A binder for this site on the Burkholderiales acyl carrier protein faced a mixed chemical problem: exposed hydrophobic side chains lay among hydroxyl and acidic groups, across helices and a connecting loop. Covering such a surface displaces water from polar and nonpolar atoms alike. A series of antibody Fv variants was ranked against it. All structures and binding effects came from computational models, and none was measured.

Target sequence: MTNTIDITETIQATCRELLKLPDLAPGEDFFDRGVSSLTVVELQLRIEEQLSLQVATSKLMAAPSIDGWANAYRDAASAA

Starting Fv: VH: QVQLQESGPGLVKPSQTLSLTCSFSGFSSTNPISIVGWIRQPSGKGLEWLAHIYLRDIILYNPSLKSRLTISKDTSKNQVSLKITSVTAADTAVYFCAHISHDEHAFDYWGQGTLVTVSS VL: DIQMTQSTSSLSASVGDRVTITCRASQSVYGYLNWYQQKPGKAVKLLIYYASSLQSGVPSRFSGSGSGTDYTLTISSLQQEDFATYFCQQALILPYTFGQGTKLEIK

Structure prediction before any mutation:
């Protein structure tokens, strides 16, 4: 079983590194911090490469935060 | 360089399916981050983004039209296609395909457009 | 959805004039704001991306500025070939949305 701490930590670290937002809070909406939809897709691609998991882009766009994505990728890991 | 050309039926009857093709050159159809989108413009009106497709098969639709739209690609022909089902007069417009620059976040190259009229 | 408003639909000017065209977004777009030029029978042309970056091959008389919700396109000395319709477009959040356009006409 994938460790949920590892998933959340990977998403958080990748978001803060790629978005260059070291103070991004886990509940903050990416778009409210000026992250574009194209950048969100780039972030998704990078995270999925690291986790070897896939989530529908529309689901990620509907919950665009570290916490929202952590929940989505944890759900994908449980179904794998 | 980058070129895009739309082709379409010109005239479509109400309730039918409108089919459009974008033929492109000057960027790789196998590049996973290449993006081709569709925009339309009714006569004397503004531009409306319809859909785009990453040539790695990530597809995004305008939510207001999503139930009627299908975008697809044929990499062997360097083509992207758009279908719009159940057309009405409101779908009469000039239809453009365009390349979307990931780095610039912009529609950096456009086709000339093709007029589609929905009339009985 | 982010609504884009160009409050001026038509604007008359003479060759040599300095022209500004304004665009307002219904919420902040963080500089993800592009400007396009449209002439009848021709492909739409990208002029400015990311609020102020000039697209390659576009004359330096074109410039863009603004932040937050308020953006402008400026043509510093209008040329005959600049008579066209100009659109702003936000690129922050899908669906991408465009202003209604400002038609620049010869005075």
């Amino acid at each position: 079983m994938t460790n949920t701490i590892d998933i959340t930590e990977t998403i958080q670290a990748t978001c803060r590194e790629l978005l260059k937002l070291p103070d991004l809070a886990p509940g903050e909406d990416f778009f409210d911090r000026g992250v574009s939809s194209l950048t969100v897709v780039e972030l998704q691609l990078r995270i999925e490469e690291q986790l070897s998991l896939q989530v529908a882009t529309s689901k990620l766009m509907a919950a665009p935060s570290i916490d929202g994505w952590a929940n989505a990728y944890r759900d994908a890991a449980s179904a794998a | 360089q980058v070129q895009l050309q739309e082709s379409g039926p010109g005239l479509v009857k109400p309730s039918q399916t409108l089919s459009l093709t974008c033929s492109f050159s000057g960027f790789s159809s196998t590049n996973p981050i290449s993006i081709v989108g569709w925009i339309r413009q009714p006569s004397g009106k503004g531009l409306e983004w319809l859909a785009h497709i990453y040539l790695r098969d990530i597809i995004l639709y305008n939510p207001s039209l999503k139930s009627r739209l299908t975008i697809s690609k044929d990499t062997s022909k360097n083509q992207v296609s758009l279908k719009i089902t159940s057309v009405t007069a409101a779908d009469t417009a000039v239809y453009f395909c365009a390349h979307i620059s990931h780095d610039e976040h912009a529609f950096d190259y456009w086709g000339q457009g093709t007029l589609v009229t929905v009339s009985s | 959805d982010i609504q884009m408003t160009q409050s001026t639909s038509s604007l008359s000017a003479s060759v040599g004039d300095r022209v500004t065209i304004t665009c307002r977004a219904s919420q902040s777009v963080y500089g993800y704001l592009n400007w396009y030029q449209q002439k009848p029978g021709k492909a739409v042309k990208l002029l400015i991306y990311y609020a102020s970056s000039l697209q390659s091959g576009v004359p330096s008389r074109f410039s863009g500025s603004g932040s937050g919700t308020d953006y402008t396109l400026t043509i510093s000395s209008l040329q005959q070939e600049d008579f066209a319709t100009y659109f702003c477009q936000q690129a922050l959040i899908l669906p991408y949305t465009f202003g209604q356009g400002t038609k620049l006409e010869i005075k």

Binder residues carry the prefix H: (heavy chain) or L: (light chain), target residues carry none, and numbering is sequential along each chain. Each step was compared with the parent, the best design up to that point.

In the starting model, H:Tyr54 of CDR-H2 lay against Val41, while H:Arg56 and H:Ile58 met Leu45. From CDR-H3, H:His102 and H:His105 both contacted Leu38. CDR-L1 and CDR-L3 covered the stretch from Phe31 to Ser37, which includes the target's loop.

The H:Ile58Ser variant was dropped, as it was predicted to bind far worse. The isoleucine in CDR-H2 had rested against Leu45 on a target helix, and with serine the complex could not be modelled reliably. A small hydroxyl side chain was probably a poor substitute for a branched hydrocarbon beside a leucine.

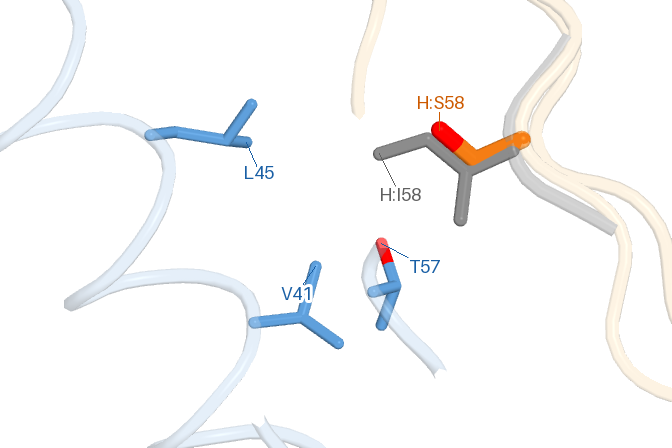
H:Ile58Ser laid onto the parent's pose near Val41, Leu45 and Thr57, with the old side chain gray, the new one orange and target residues blue. These views use one predicted model apiece and draw its polar contacts as dashes; the text follows the consensus of the predictions, so the two can differ.

Predicted affinity after L:Leu92His stood far above that of the parent, and the mutation was carried forward. In CDR-L3, the leucine had touched Gly34 and hydrogen-bonded to Ser37 through its own main chain. Histidine kept the bonding to Ser37, packed against Phe31 in place of Gly34, and added hydrogen bonds to the backbone of Phe31 and Val35. Its ring nitrogens apparently satisfied main-chain groups in and beside the loop, which a hydrocarbon side chain cannot do.

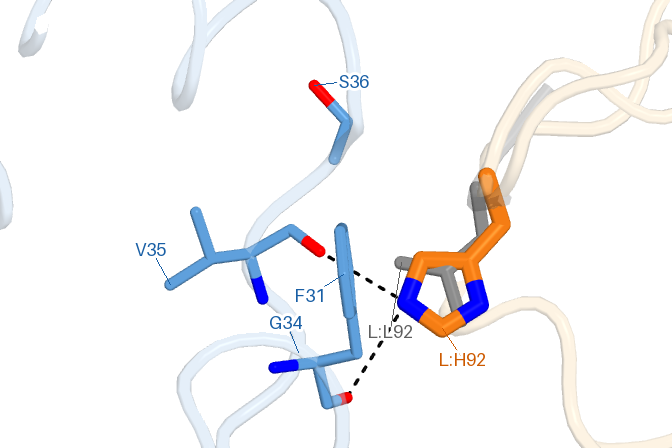
L:Leu92His with target residues Phe31, Gly34, Val35 and Ser36.

Given L:His92Arg, the binder was expected to bind far worse, so histidine stayed. Arginine still bonded to the Phe31 backbone and kept the main-chain pairing with Ser37, but it lost the Val35 bond, the packing against Phe31 and part of the bonding to Ser37. Hydrogen-bond donors on a long, flexible, charged side chain seemed unable to stand in for a compact ring.

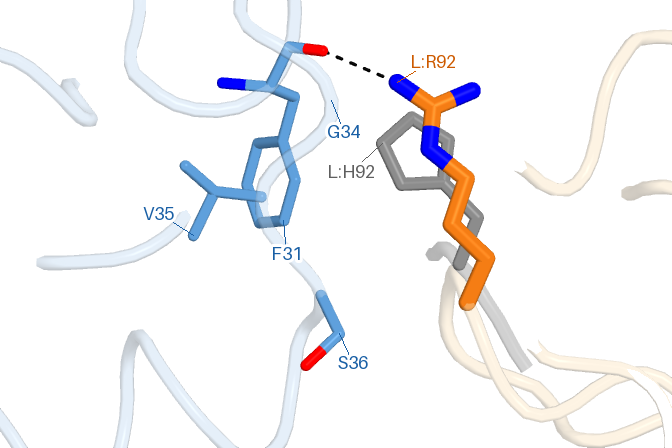
L:His92Arg with target residues Phe31, Gly34, Val35 and Ser36.

Upon H:Thr30Ser, the complex was predicted to form about as readily as before, and the parent was retained. Neither residue at this CDR-H1 position made a persistent contact with the target, so the loss of a methyl group presumably mattered little.

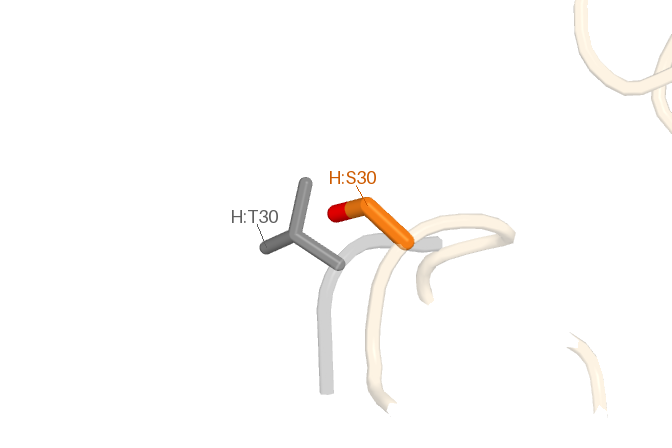
H:Thr30Ser, with no target residue close enough to be drawn.

The L:Leu94Gly variant was set aside, with weaker computed binding. Glycine preserved the main-chain hydrogen bond from CDR-L3 to Ser37 but gave up the leucine's packing against that residue. Elsewhere, H:Leu60 lost contact with Thr57. The side chain therefore appeared to contribute beyond the backbone bond, and glycine's flexibility may also have loosened CDR-L3.

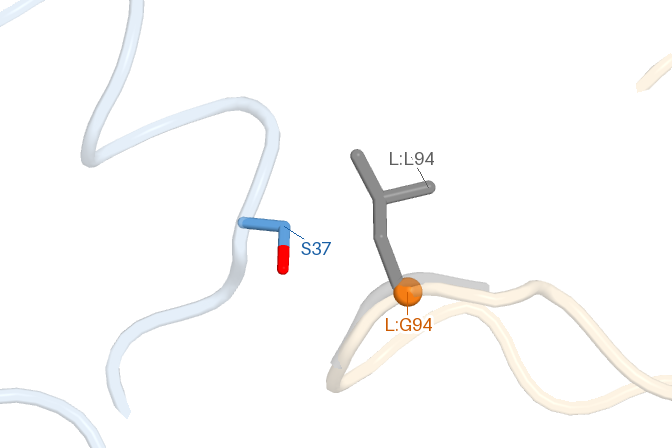
L:Leu94Gly beside target residue Ser37.

Modelled affinity after H:Leu60Lys fell far below that of the parent, and the mutation was rejected. The CDR-H2 leucine had contacted Thr57 in a target helix, whereas the lysine variant gave no dependable binding geometry. The cost of partly burying a charge is a plausible cause, although there were no new contacts from which to judge it.

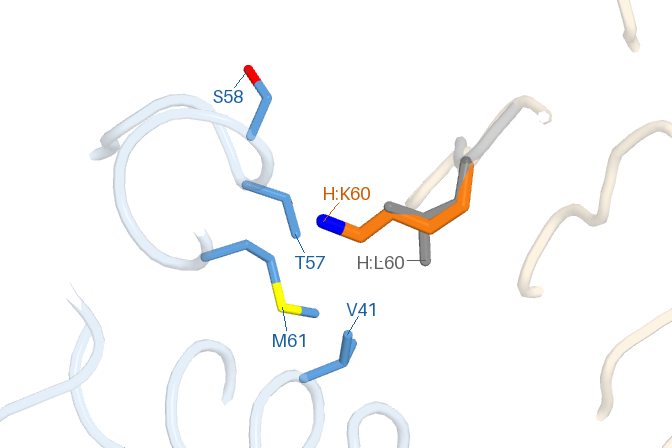
H:Leu60Lys laid onto the parent's pose near target residues Val41, Thr57, Ser58 and Met61.

With L:His92Gly, the binder was predicted to hold the target far more weakly, and the parent stood. Glycine removed the ring that had packed against Phe31 and bonded to the backbone of Phe31 and Val35, and the variant could not be placed on the target with confidence. This suggested that the main chain at this position was not enough to anchor CDR-L3.

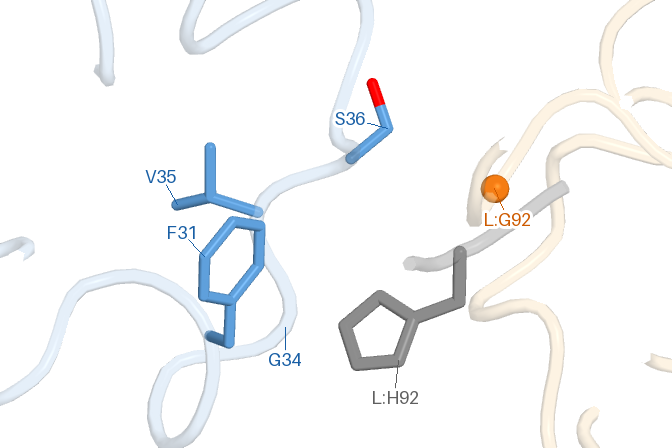
L:His92Gly with target residues Phe31, Gly34, Val35 and Ser36.

Upon L:Tyr96Phe, the modelled complex formed more readily, and this variant became the parent. The CDR-L3 tyrosine had only grazed Leu38, while phenylalanine settled against it. Removing the hydroxyl probably let the ring approach this hydrophobic helix residue without burying a polar group.

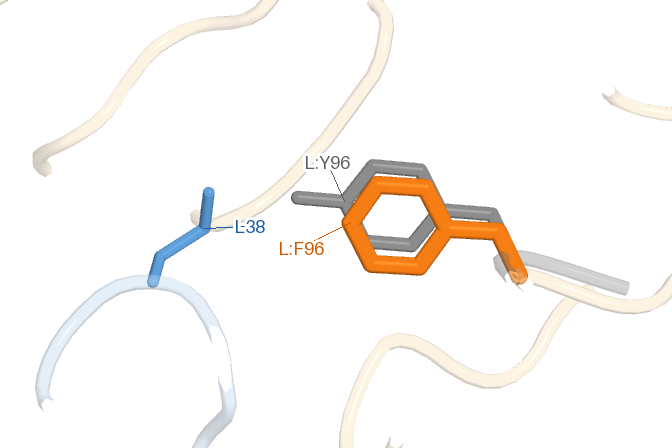
L:Tyr96Phe beside target residue Leu38.

The L:Tyr30Pro variant was discarded, its predicted binding being far poorer. Proline in CDR-L1 kept the contact with Gly34 but lost the tyrosine's hydrogen bond to the Asp32 backbone. L:Tyr32 gained a bond to the Gly34 backbone, while H:His102 lost its bond to that of Leu38. Proline has no polar side-chain group and restricts the main chain, so it may have both removed an anchor and shifted the wider interface.

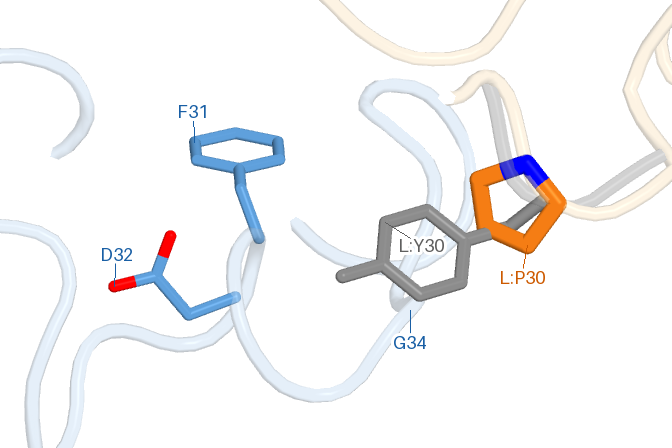
L:Tyr30Pro with target residues Phe31, Asp32 and Gly34.

Computed affinity after L:His92Glu lay far below that of the parent, which was kept. Only the main-chain bonding to Ser37 survived, and the interactions with Phe31 and Val35 disappeared. A carboxylate cannot donate hydrogen bonds to backbone carbonyls and offers no ring for packing, which probably accounted for the loss.

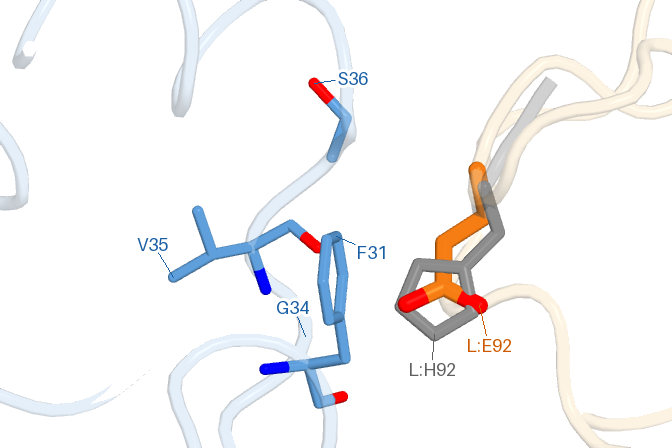
L:His92Glu with target residues Phe31, Gly34, Val35 and Ser36.

Once given L:Phe96Ile, the binder was expected to bind far worse, and phenylalanine was retained. Isoleucine made no lasting contact with Leu38 or any other target residue. L:His92 and L:Leu94 also lost main-chain hydrogen bonding to Ser37, though the backbone pairing of L:His92 remained, and H:His102 exchanged its bond to the Leu38 backbone for one to Glu42. Hydrophobicity alone thus seemed insufficient, and the ring's reach and flat shape may have helped to seat its neighbours.

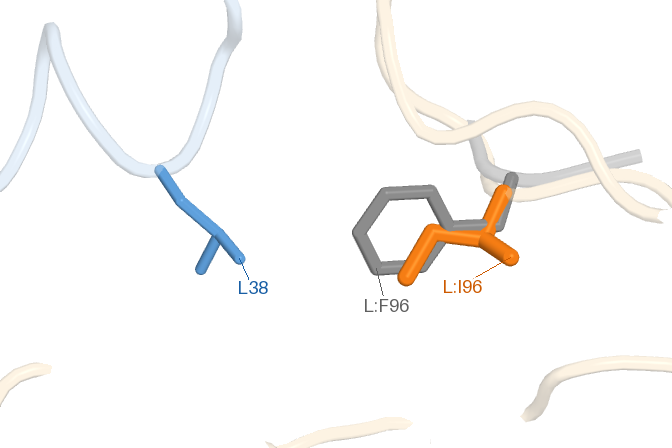
L:Phe96Ile beside target residue Leu38.

Upon H:His105Tyr, the complex was computed to form less readily, and the mutation was not adopted. The CDR-H3 histidine had hydrogen-bonded to Ser36 while lying against Leu38, and tyrosine touched both without making that bond. New interactions appeared elsewhere: H:Ile100 met Leu38, H:His102 bonded to Glu42, and L:Tyr32 bonded to the Gly34 backbone. These apparently did not make up for losing a well-placed bond to the serine or for accommodating a larger ring.

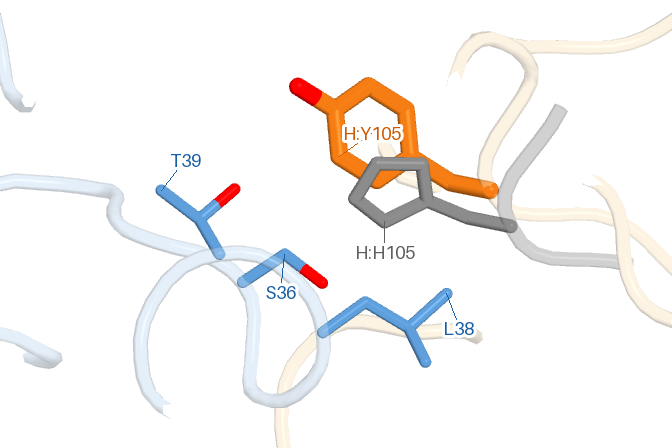
H:His105Tyr with target residues Ser36, Leu38 and Thr39.

The L:His92Trp variant was predicted to bind worse and was dropped. Tryptophan retained the Phe31 packing, the Val35 backbone bond and the main-chain pairing with Ser37, and it added contact with Ser36. It lost the bond to the Phe31 backbone and part of the bonding to Ser37. An aromatic ring bearing an NH group seemed to reproduce some of histidine's role, consistent with a smaller penalty than for arginine, glycine or glutamate.

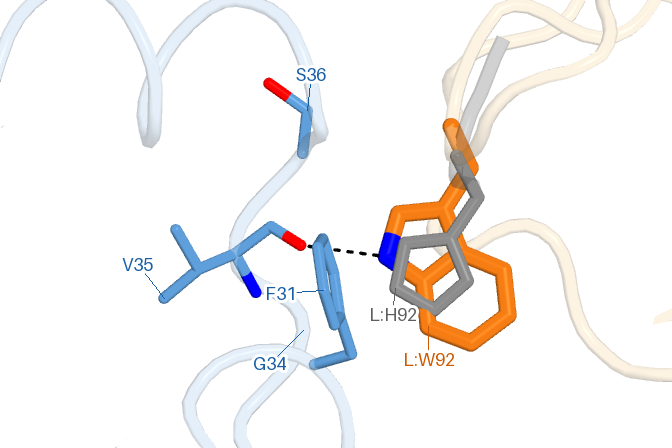
L:His92Trp with target residues Phe31, Gly34, Val35 and Ser36.

Predicted affinity after H:Ile33Leu rose above that of the parent, and the variant replaced it. Isoleucine at this CDR-H1 position had made no stable target contact, whereas leucine reached Glu42 on the helix. Moving the branch point outward probably let the side chain lie along the glutamate's methylene groups. The gain came even though L:His92 lost part of its main-chain bonding to Ser37.

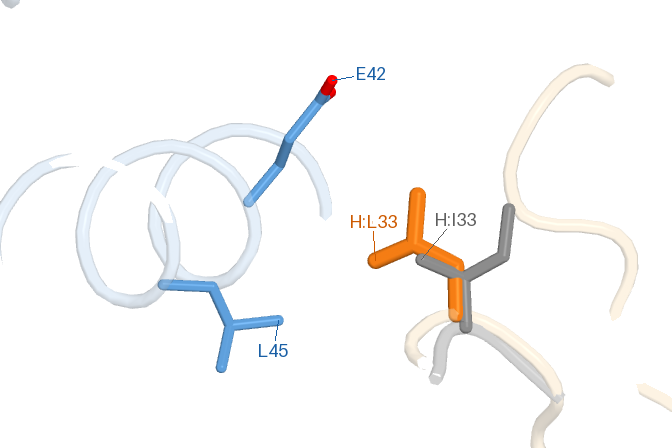
H:Ile33Leu with target residues Glu42 and Leu45.

Given L:His92Leu, which restored the starting residue, the binder was expected to bind worse, and histidine was kept. Leucine lay against Gly34 and Ser36 and recovered the fuller bonding to Ser37, while H:Ile58 gained contact with Thr57. However, the Phe31 packing and the bonds to the Phe31 and Val35 backbone were lost. As in the earlier step between these residues, those interactions appeared to be worth more than the ones leucine offered.

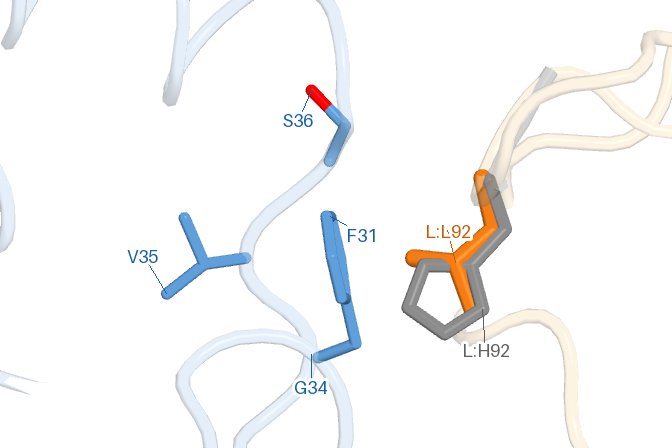
L:His92Leu with target residues Phe31, Gly34, Val35 and Ser36.

The best design overall was H:Ile33Leu/L:Leu92His/L:Tyr96Phe. It was predicted to bind far better than the starting Fv, and its interface was modelled with confidence.

Its sequence was: VH: QVQLQESGPGLVKPSQTLSLTCSFSGFSSTNPLSIVGWIRQPSGKGLEWLAHIYLRDIILYNPSLKSRLTISKDTSKNQVSLKITSVTAADTAVYFCAHISHDEHAFDYWGQGTLVTVSS VL: DIQMTQSTSSLSASVGDRVTITCRASQSVYGYLNWYQQKPGKAVKLLIYYASSLQSGVPSRFSGSGSGTDYTLTISSLQQEDFATYFCQQAHILPFTFGQGTKLEIK

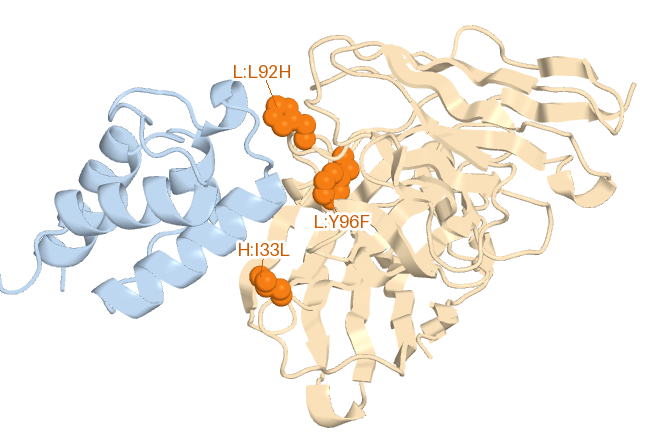
The whole final complex, with the target pale blue, the binder pale orange and the side chains that differ from the start shown as orange spheres.

Around the target's loop, the predictions favored side chains that combine packing with well-placed hydrogen bonds. The clearest case was L:His92, whose compact ring engaged Phe31 and the Val35 backbone and outranked every alternative tried. They also favored L:Tyr30 against the Asp32 backbone, H:His105 against Ser36 (and Thr39 in the final model), and the leucine side chain of L:Leu94 against Ser37.

Along the helices, the predictions favored nonpolar side chains of suitable shape: the plain aromatic ring of L:Phe96 on Leu38, H:Leu33 on Glu42, and H:Ile58 on Val41 and Leu45. H:Leu60 was preferred to lysine, although its Thr57 contact was not a steady feature of the final model. H:Tyr54, H:His102, L:Tyr32 and L:Ile93 also lined the interface but were not varied. The models argued against polar or charged replacements for the aliphatic residues tested in CDR-H2, charged replacements for L:His92, and glycine or proline at the light-chain contacts where they were tried. Added contacts did not improve predicted binding when they came at the cost of the hydrogen bonds made by the L:His92 or H:His105 side chain.